Client: The target is the glucitol operon repressor from Mycolicibacterium smegmatis.

Target sequence: MDALVGPVAETAIASFRVDATYVGVHGIDPDAGLTSPNIAEAHTNRALIAIGAKLVVLADHTKYGEIGTNVFADLRQVDTLITDDRLADADRATLAGLVGTVMTAEVTTQP

Starting minibinder: MLEPVRLPDGEVILFNTDDGLPLRLSPEAVRFVAKAVPPGDPARGEEIARESPAAAAVYRESKRRARAR

Computed backbone of the complex, before any changes:
């Protein structure tokens, strides 16, 4: 979702409170946290994280270990990570020790 | 990036915009995602169906199920 970017978007988002926010990310790393190569995206994501009681992160296995220039959250802030079924077992175990819960989605090519 | 998409029969899937693959959520995960996915633009499911043959198959089955109800 790329509807809001930059400081104006942060101000508008800050006026809301929600039970949970859902954030897709470009990078998830056990040491660096949640990162993005795009500063406007990082600002928007920080604002979304701040208004939610719970944070749900959506990241497929290719995002593991990716470190963009803009850190916007620590993994201990993540309540639930939803990833695909291709994330390595060791990497999934590492993330499970840092986030609240890890859930997997299964690639489907069949109706 | 993984994007939640609501299909015509109400099912919520994840669509991977990087490789065009649809992902089916477990029933446990669906409960978390469905609450936060607002009624989406009905055109988004159709868009991903045009972009990906795998997504098209899932979309067509969902549309068939919606009509059968």
């Amino acid at each position: 979702m790329d509807a809001l970017v930059g400081p104006v978007a942060e101000t508008a988002i800050a006026s809301f409170r929600v039970d949970a926010t859902y954030v897709g990310v470009h990078g998830i790393d056990p040491d660096a946290g949640l990162t993005s190569p795009n500063i406007a995206e990082a600002h928007t994501n920080r604002a979304l994280i701040a208004i939610g009681a719970k944070l749900v992160v959506l990241a497929d296995h290719t995002k593991y270990g990716e470190i963009g220039t803009n850190v916007f959250a620590d993994l201990r802030q993540v309540d639930t990570l939803i990833t695909d079924d291709r994330l390595a077992d060791a990497d999934r175990a590492t993330l499970a020790g840092l986030v609240g819960t890890v859930m997997t989605a299964e690639v489907t090519t069949q109706p | 990036m993984l994007e939640p998409v609501r299909l015509p029969d109400g099912e919520v899937i994840l669509f991977n915009t990087d490789d065009g693959l649809p992902l089916r959520l477990s029933p446990e995960a669906v409960r978390f995602v469905a609450k936060a996915v607002p009624p989406g633009d009905p055109a988004r499911g159709e868009e991903i169906a045009r972009e990906s043959p795998a997504a098209a198959a899932v979309y067509r089955e969902s549309k068939r199920r919606a009509r059968a109800r």

Consultant: Every structure and outcome here reflects a computed view of the interface, not a lab measurement.

Client: Is the L21→R/L23→M/V33→L variant a poorer binder than the starting design?

Consultant: Binder L21 rests on target V107, L23 on D84 and A105 through V107, and V33 grazes Y22 and I82. Yes, it is predicted to be poorer, with no reliable placement on the target. Disturbing the leucines' nonpolar packing may be responsible, but no mutation can be singled out. The starting design remains the template, our best so far.

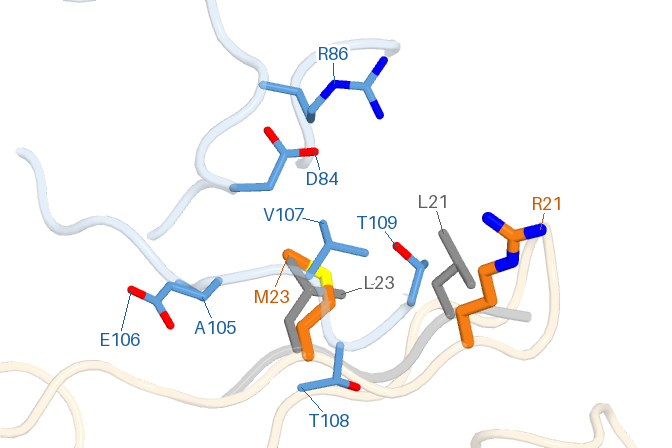
L21→R and L23→M near target D84, R86 and A105 through T109, with old side chains gray, new ones orange and target residues blue. These views use one predicted model apiece and draw its polar contacts as dashes; some don't hold up in repeat predictions, and the text doesn't count them.

Client: Does A54→W do anything to binding at all?

Consultant: Binder A54, in the third helix, just brushes target T109. Yes, it weakens predicted binding, and the pose becomes uncertain. There may be too little room for tryptophan.

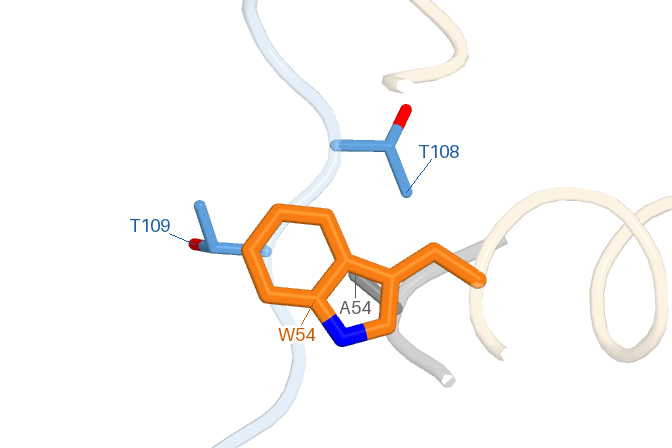
A54→W beside target T108 and T109.

Client: I'm thinking about I13→W/R65→N/A66→E. Worth it?

Consultant: Binder I13, in the second strand, and R65 and A66, in the third helix, have no steady target contact. Probably, yes: a gain is predicted, and this becomes the template. W13 grazes target T108, while N65 and E66 make no lasting contact. Binder L21 gains packing on target T109, A54 on T108 and A57 on P111, though R24 lets go of T108. The target's tail may settle better against the binder, but the credit belongs to the set.

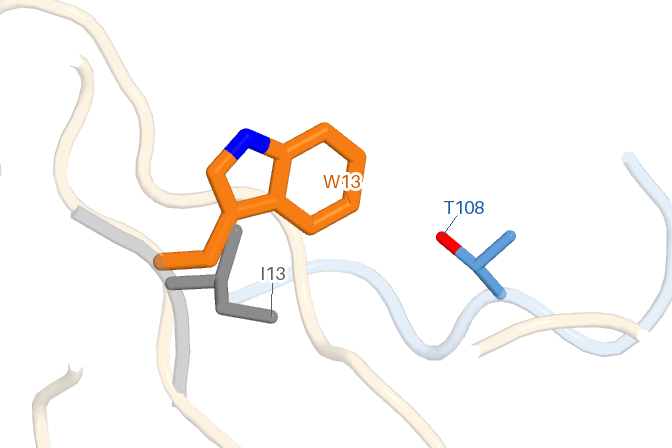
I13→W near target T108.

Client: Could A57→E give the binder a tighter hold?

Consultant: Binder A57, in the third helix, lies against target P111. No, the modelled hold stays similar. Glutamate still meets P111, perhaps with its charge left in water. The template keeps alanine.

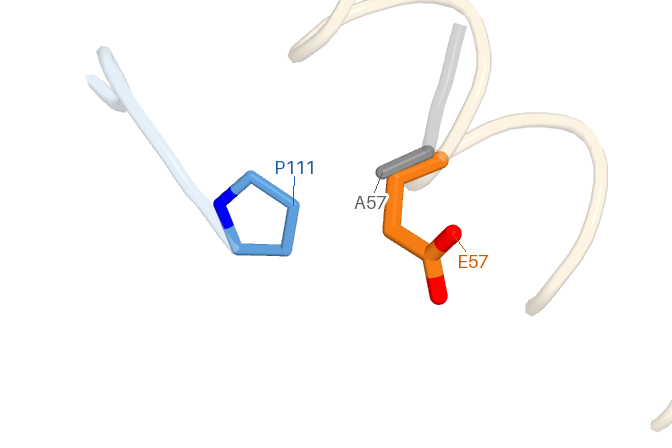
A57→E beside target P111.

Client: How does L21→E fare against the template?

Consultant: Binder L21, in the third strand, sits on target V107 and T109. It fares far worse in the prediction. E21 forms a salt bridge with target R86 but gives up the leucine's packing, and binder A54 leaves T108 while W13 settles onto it. An exposed charge pair probably cannot repay the lost hydrophobic contact.

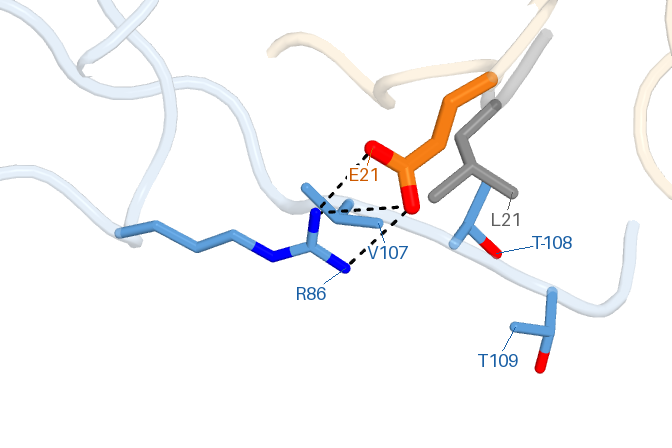
L21→E among target R86, V107, T108 and T109.

Client: True or false: N16→R would cost the binder some binding.

Consultant: Binder N16, in the second strand, hydrogen-bonds to target D60. True, a large loss is predicted, with no dependable pose. Arginine might seem a natural partner for aspartate, but it is probably too long to replace asparagine's close-range bond.

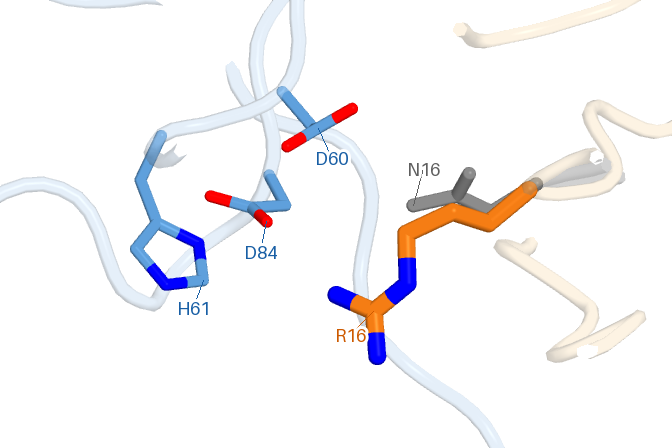
N16→R near target D60, H61 and D84.

Client: Is L25→S/E28→Y/A57→L a poorer binder than the template?

Consultant: Binder L25, in a loop, lightly touches target I82 and A105; E28, in the first helix, lies on M103; and A57 meets P111. Yes, it is predicted to be far poorer, and its position is unresolved. Serine may leave a nonpolar gap, or the larger residues may crowd their neighbours; this variant cannot separate those effects.

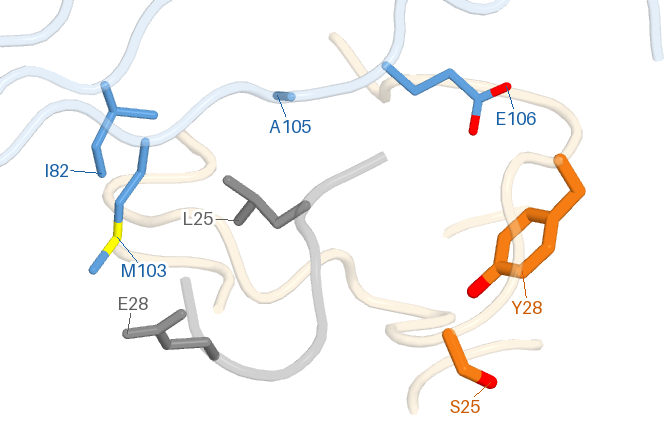
L25→S and E28→Y, laid onto the template's pose, near target I82, M103, A105 and E106.

Client: Does L25→V alone do anything to binding?

Consultant: That is the same binder leucine at the edge of target I82 and A105. Yes, it sharply weakens computed binding, leaving no trustworthy pose. Such light contacts hardly explain this. Leucine may support the binder's own loop in a way that shorter side chains cannot.

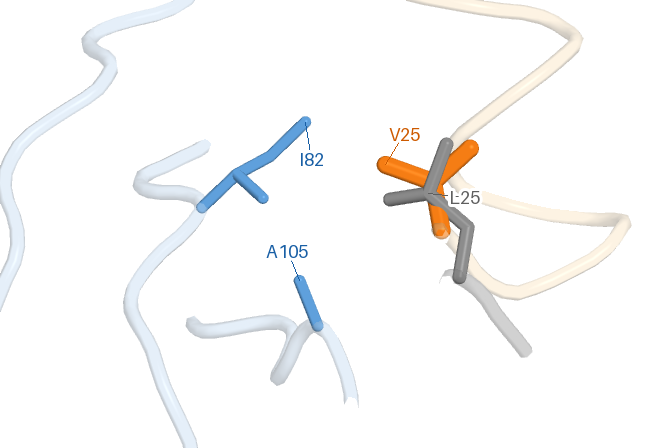
L25→V near target I82 and A105.

Client: What about M1→N/L2→H/A54→L? Worth it?

Consultant: Binder M1 covers target G24, V25 and H26; L2 lies on L58, A59 and D60; and A54 now sits against T108 and T109. Probably not: binding is predicted to fall steeply, with no clear docking. Making the N-terminus polar could spoil its packing, and leucine could crowd position 54, but the blame cannot be divided.

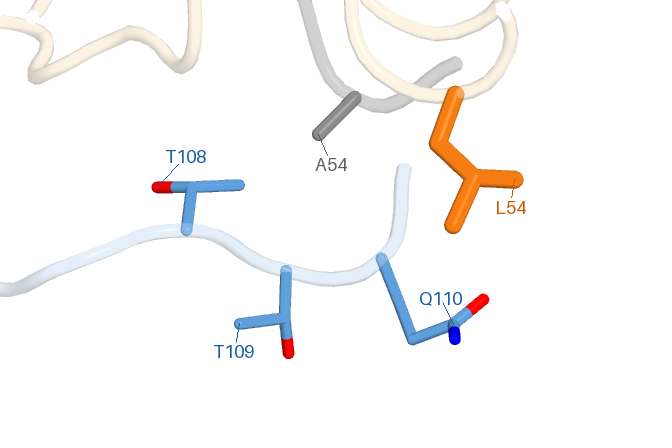
A54→L, laid onto the template's pose, beside target T108, T109 and Q110.

Client: Could A57→I tighten the hold?

Consultant: This is again the binder alanine against target P111. No, a much looser hold is predicted, and the pose is unreliable. Since glutamate is tolerated, size alone is not the explanation. Isoleucine branches right beside the backbone, which may suit this helix position poorly.

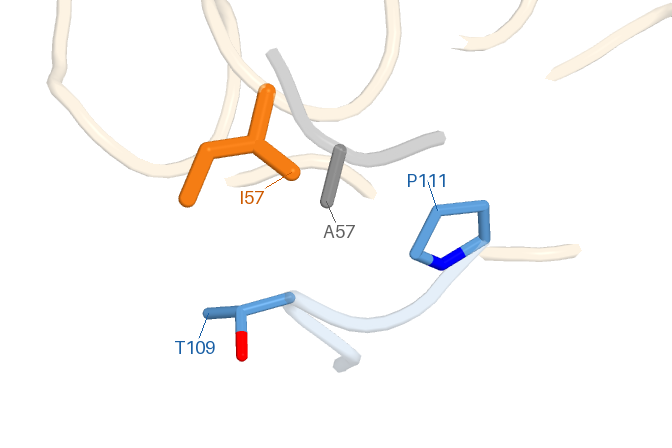
A57→I near target T109 and P111.

Client: Briefly, how does M1→F compare with the template?

Consultant: Binder M1 lies across target G24 through H26. It fares about equally in the prediction. Phenylalanine covers the same residues, suggesting that either large nonpolar side chain serves. The template keeps methionine.

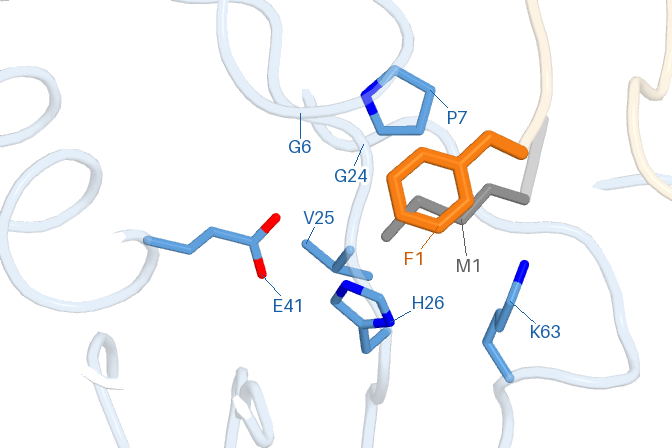
M1→F by target G24, V25 and H26, with E41 and K63 also drawn.

Client: True or false: S26→P would cost some binding.

Consultant: Binder S26, in the loop before the first helix, only skims target T104. False; it gains predicted binding and becomes the template. P26 packs against target T104 and A105, and binder F32 gains packing on target Y22. Proline probably stiffens the loop while offering a nonpolar ring to the target's strand.

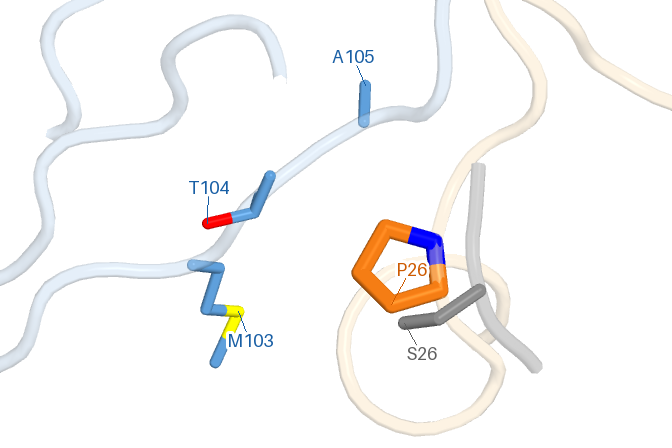
S26→P beside target M103, T104 and A105.

Client: Is R24→S a poorer binder than this template?

Consultant: Binder R24, in the third strand, shares a backbone hydrogen bond with target E106. Yes, far poorer by prediction. Serine keeps that bond, but the backbone bond between binder F32 and target Y22 disappears. The local contacts do not explain the drop; arginine may help through charge attraction to E106 or by steadying the strand.

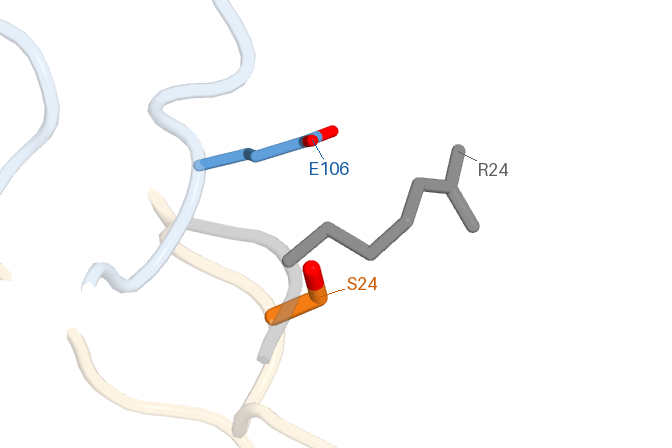
R24→S beside target E106.

Client: Does A54→Y do anything to binding?

Consultant: Binder A54 nestles against target T108 and T109. Yes, it greatly weakens modelled binding. Tyrosine touches T109 and P111 but loses T108. Together with the tryptophan result, this suggests that a bulky ring stops the target's tail from lying close.

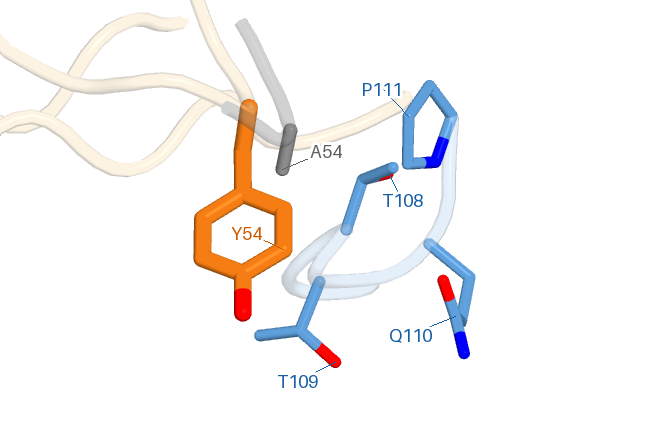
A54→Y along target T108, T109, Q110 and P111.

Client: I'm considering F32→L. Worth it?

Consultant: Binder F32, in the first helix, contacts target Y22, V56 and M103, with a backbone hydrogen bond to Y22. Probably, yes: a gain is expected, making this the template. L32 keeps the bond and packs on V56, T80 and M103. Binder A29 gains contact with target M103 and V33 with Y22, though P26 loses A105. The smaller side chain probably lets the helix seat more snugly.

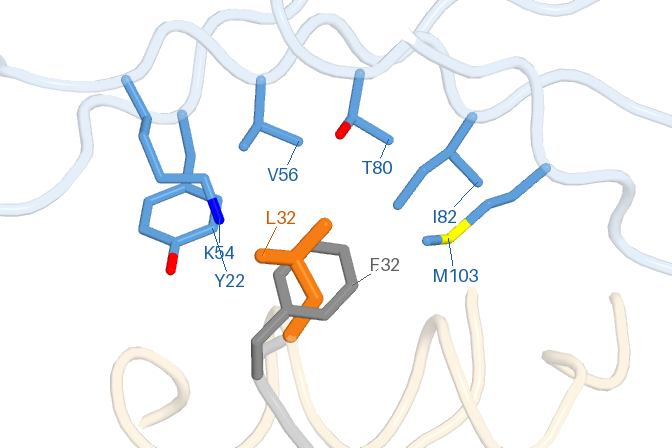
F32→L among target Y22, V56, T80, I82 and M103.

Client: Could L14→A give a tighter hold?

Consultant: Binder L14, in the second strand, makes only glancing contact with target I82 and A105. No, a far looser hold is predicted. Alanine just brushes target L58, and the interface shifts: binder P4 moves from target L58 to Y22, A29 loses M103, and M1 and W13 pick up E41 and T108. Leucine probably braces the binder's core, positioning the residues around it.

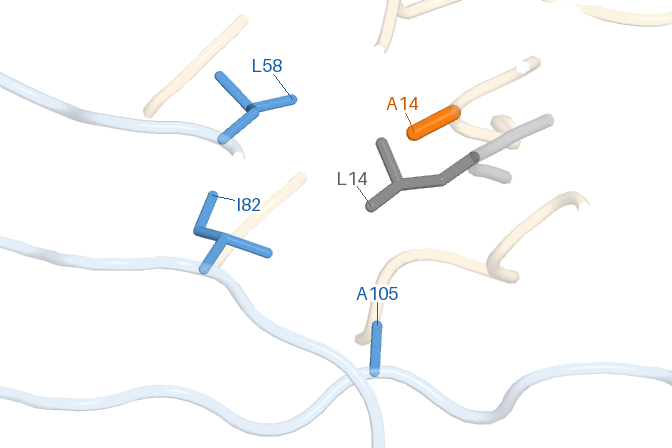
L14→A near target L58, I82 and A105.

Client: Which design comes out best overall?

Consultant: The one carrying I13→W/S26→P/F32→L/R65→N/A66→E. It is predicted to bind far better than the start, with a confidently modelled interface.

Final sequence: MLEPVRLPDGEVWLFNTDDGLPLRLPPEAVRLVAKAVPPGDPARGEEIARESPAAAAVYRESKRNERAR

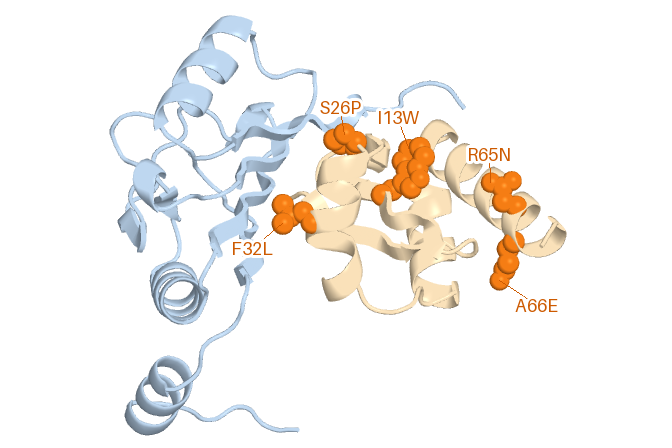
The final complex, with the target pale blue, the binder pale orange and side chains that differ from the start as orange spheres.

Client: So what does this target want from a binder?

Consultant: The predictions favor nonpolar packing around a paired strand. Binder P22 and R24 make backbone hydrogen bonds to target T108 and E106, flanked by L21 and L23 on V107. At the N-terminus, methionine or phenylalanine suits target G24 and V25, while binder L2 and P4 cover L58. Proline at binder 26 suits target T104, and leucine at 32 suits V56, T80 and M103. Binder D18 forms a salt bridge with target K63, though it is never varied.

They also favor keeping binder N16 and R24, the leucines at 14 and 25 despite their light contacts, and alanine at 54 against the target's tail. Avoid bulky rings at 54, isoleucine at 57, and trading the packing of L21 for a salt bridge.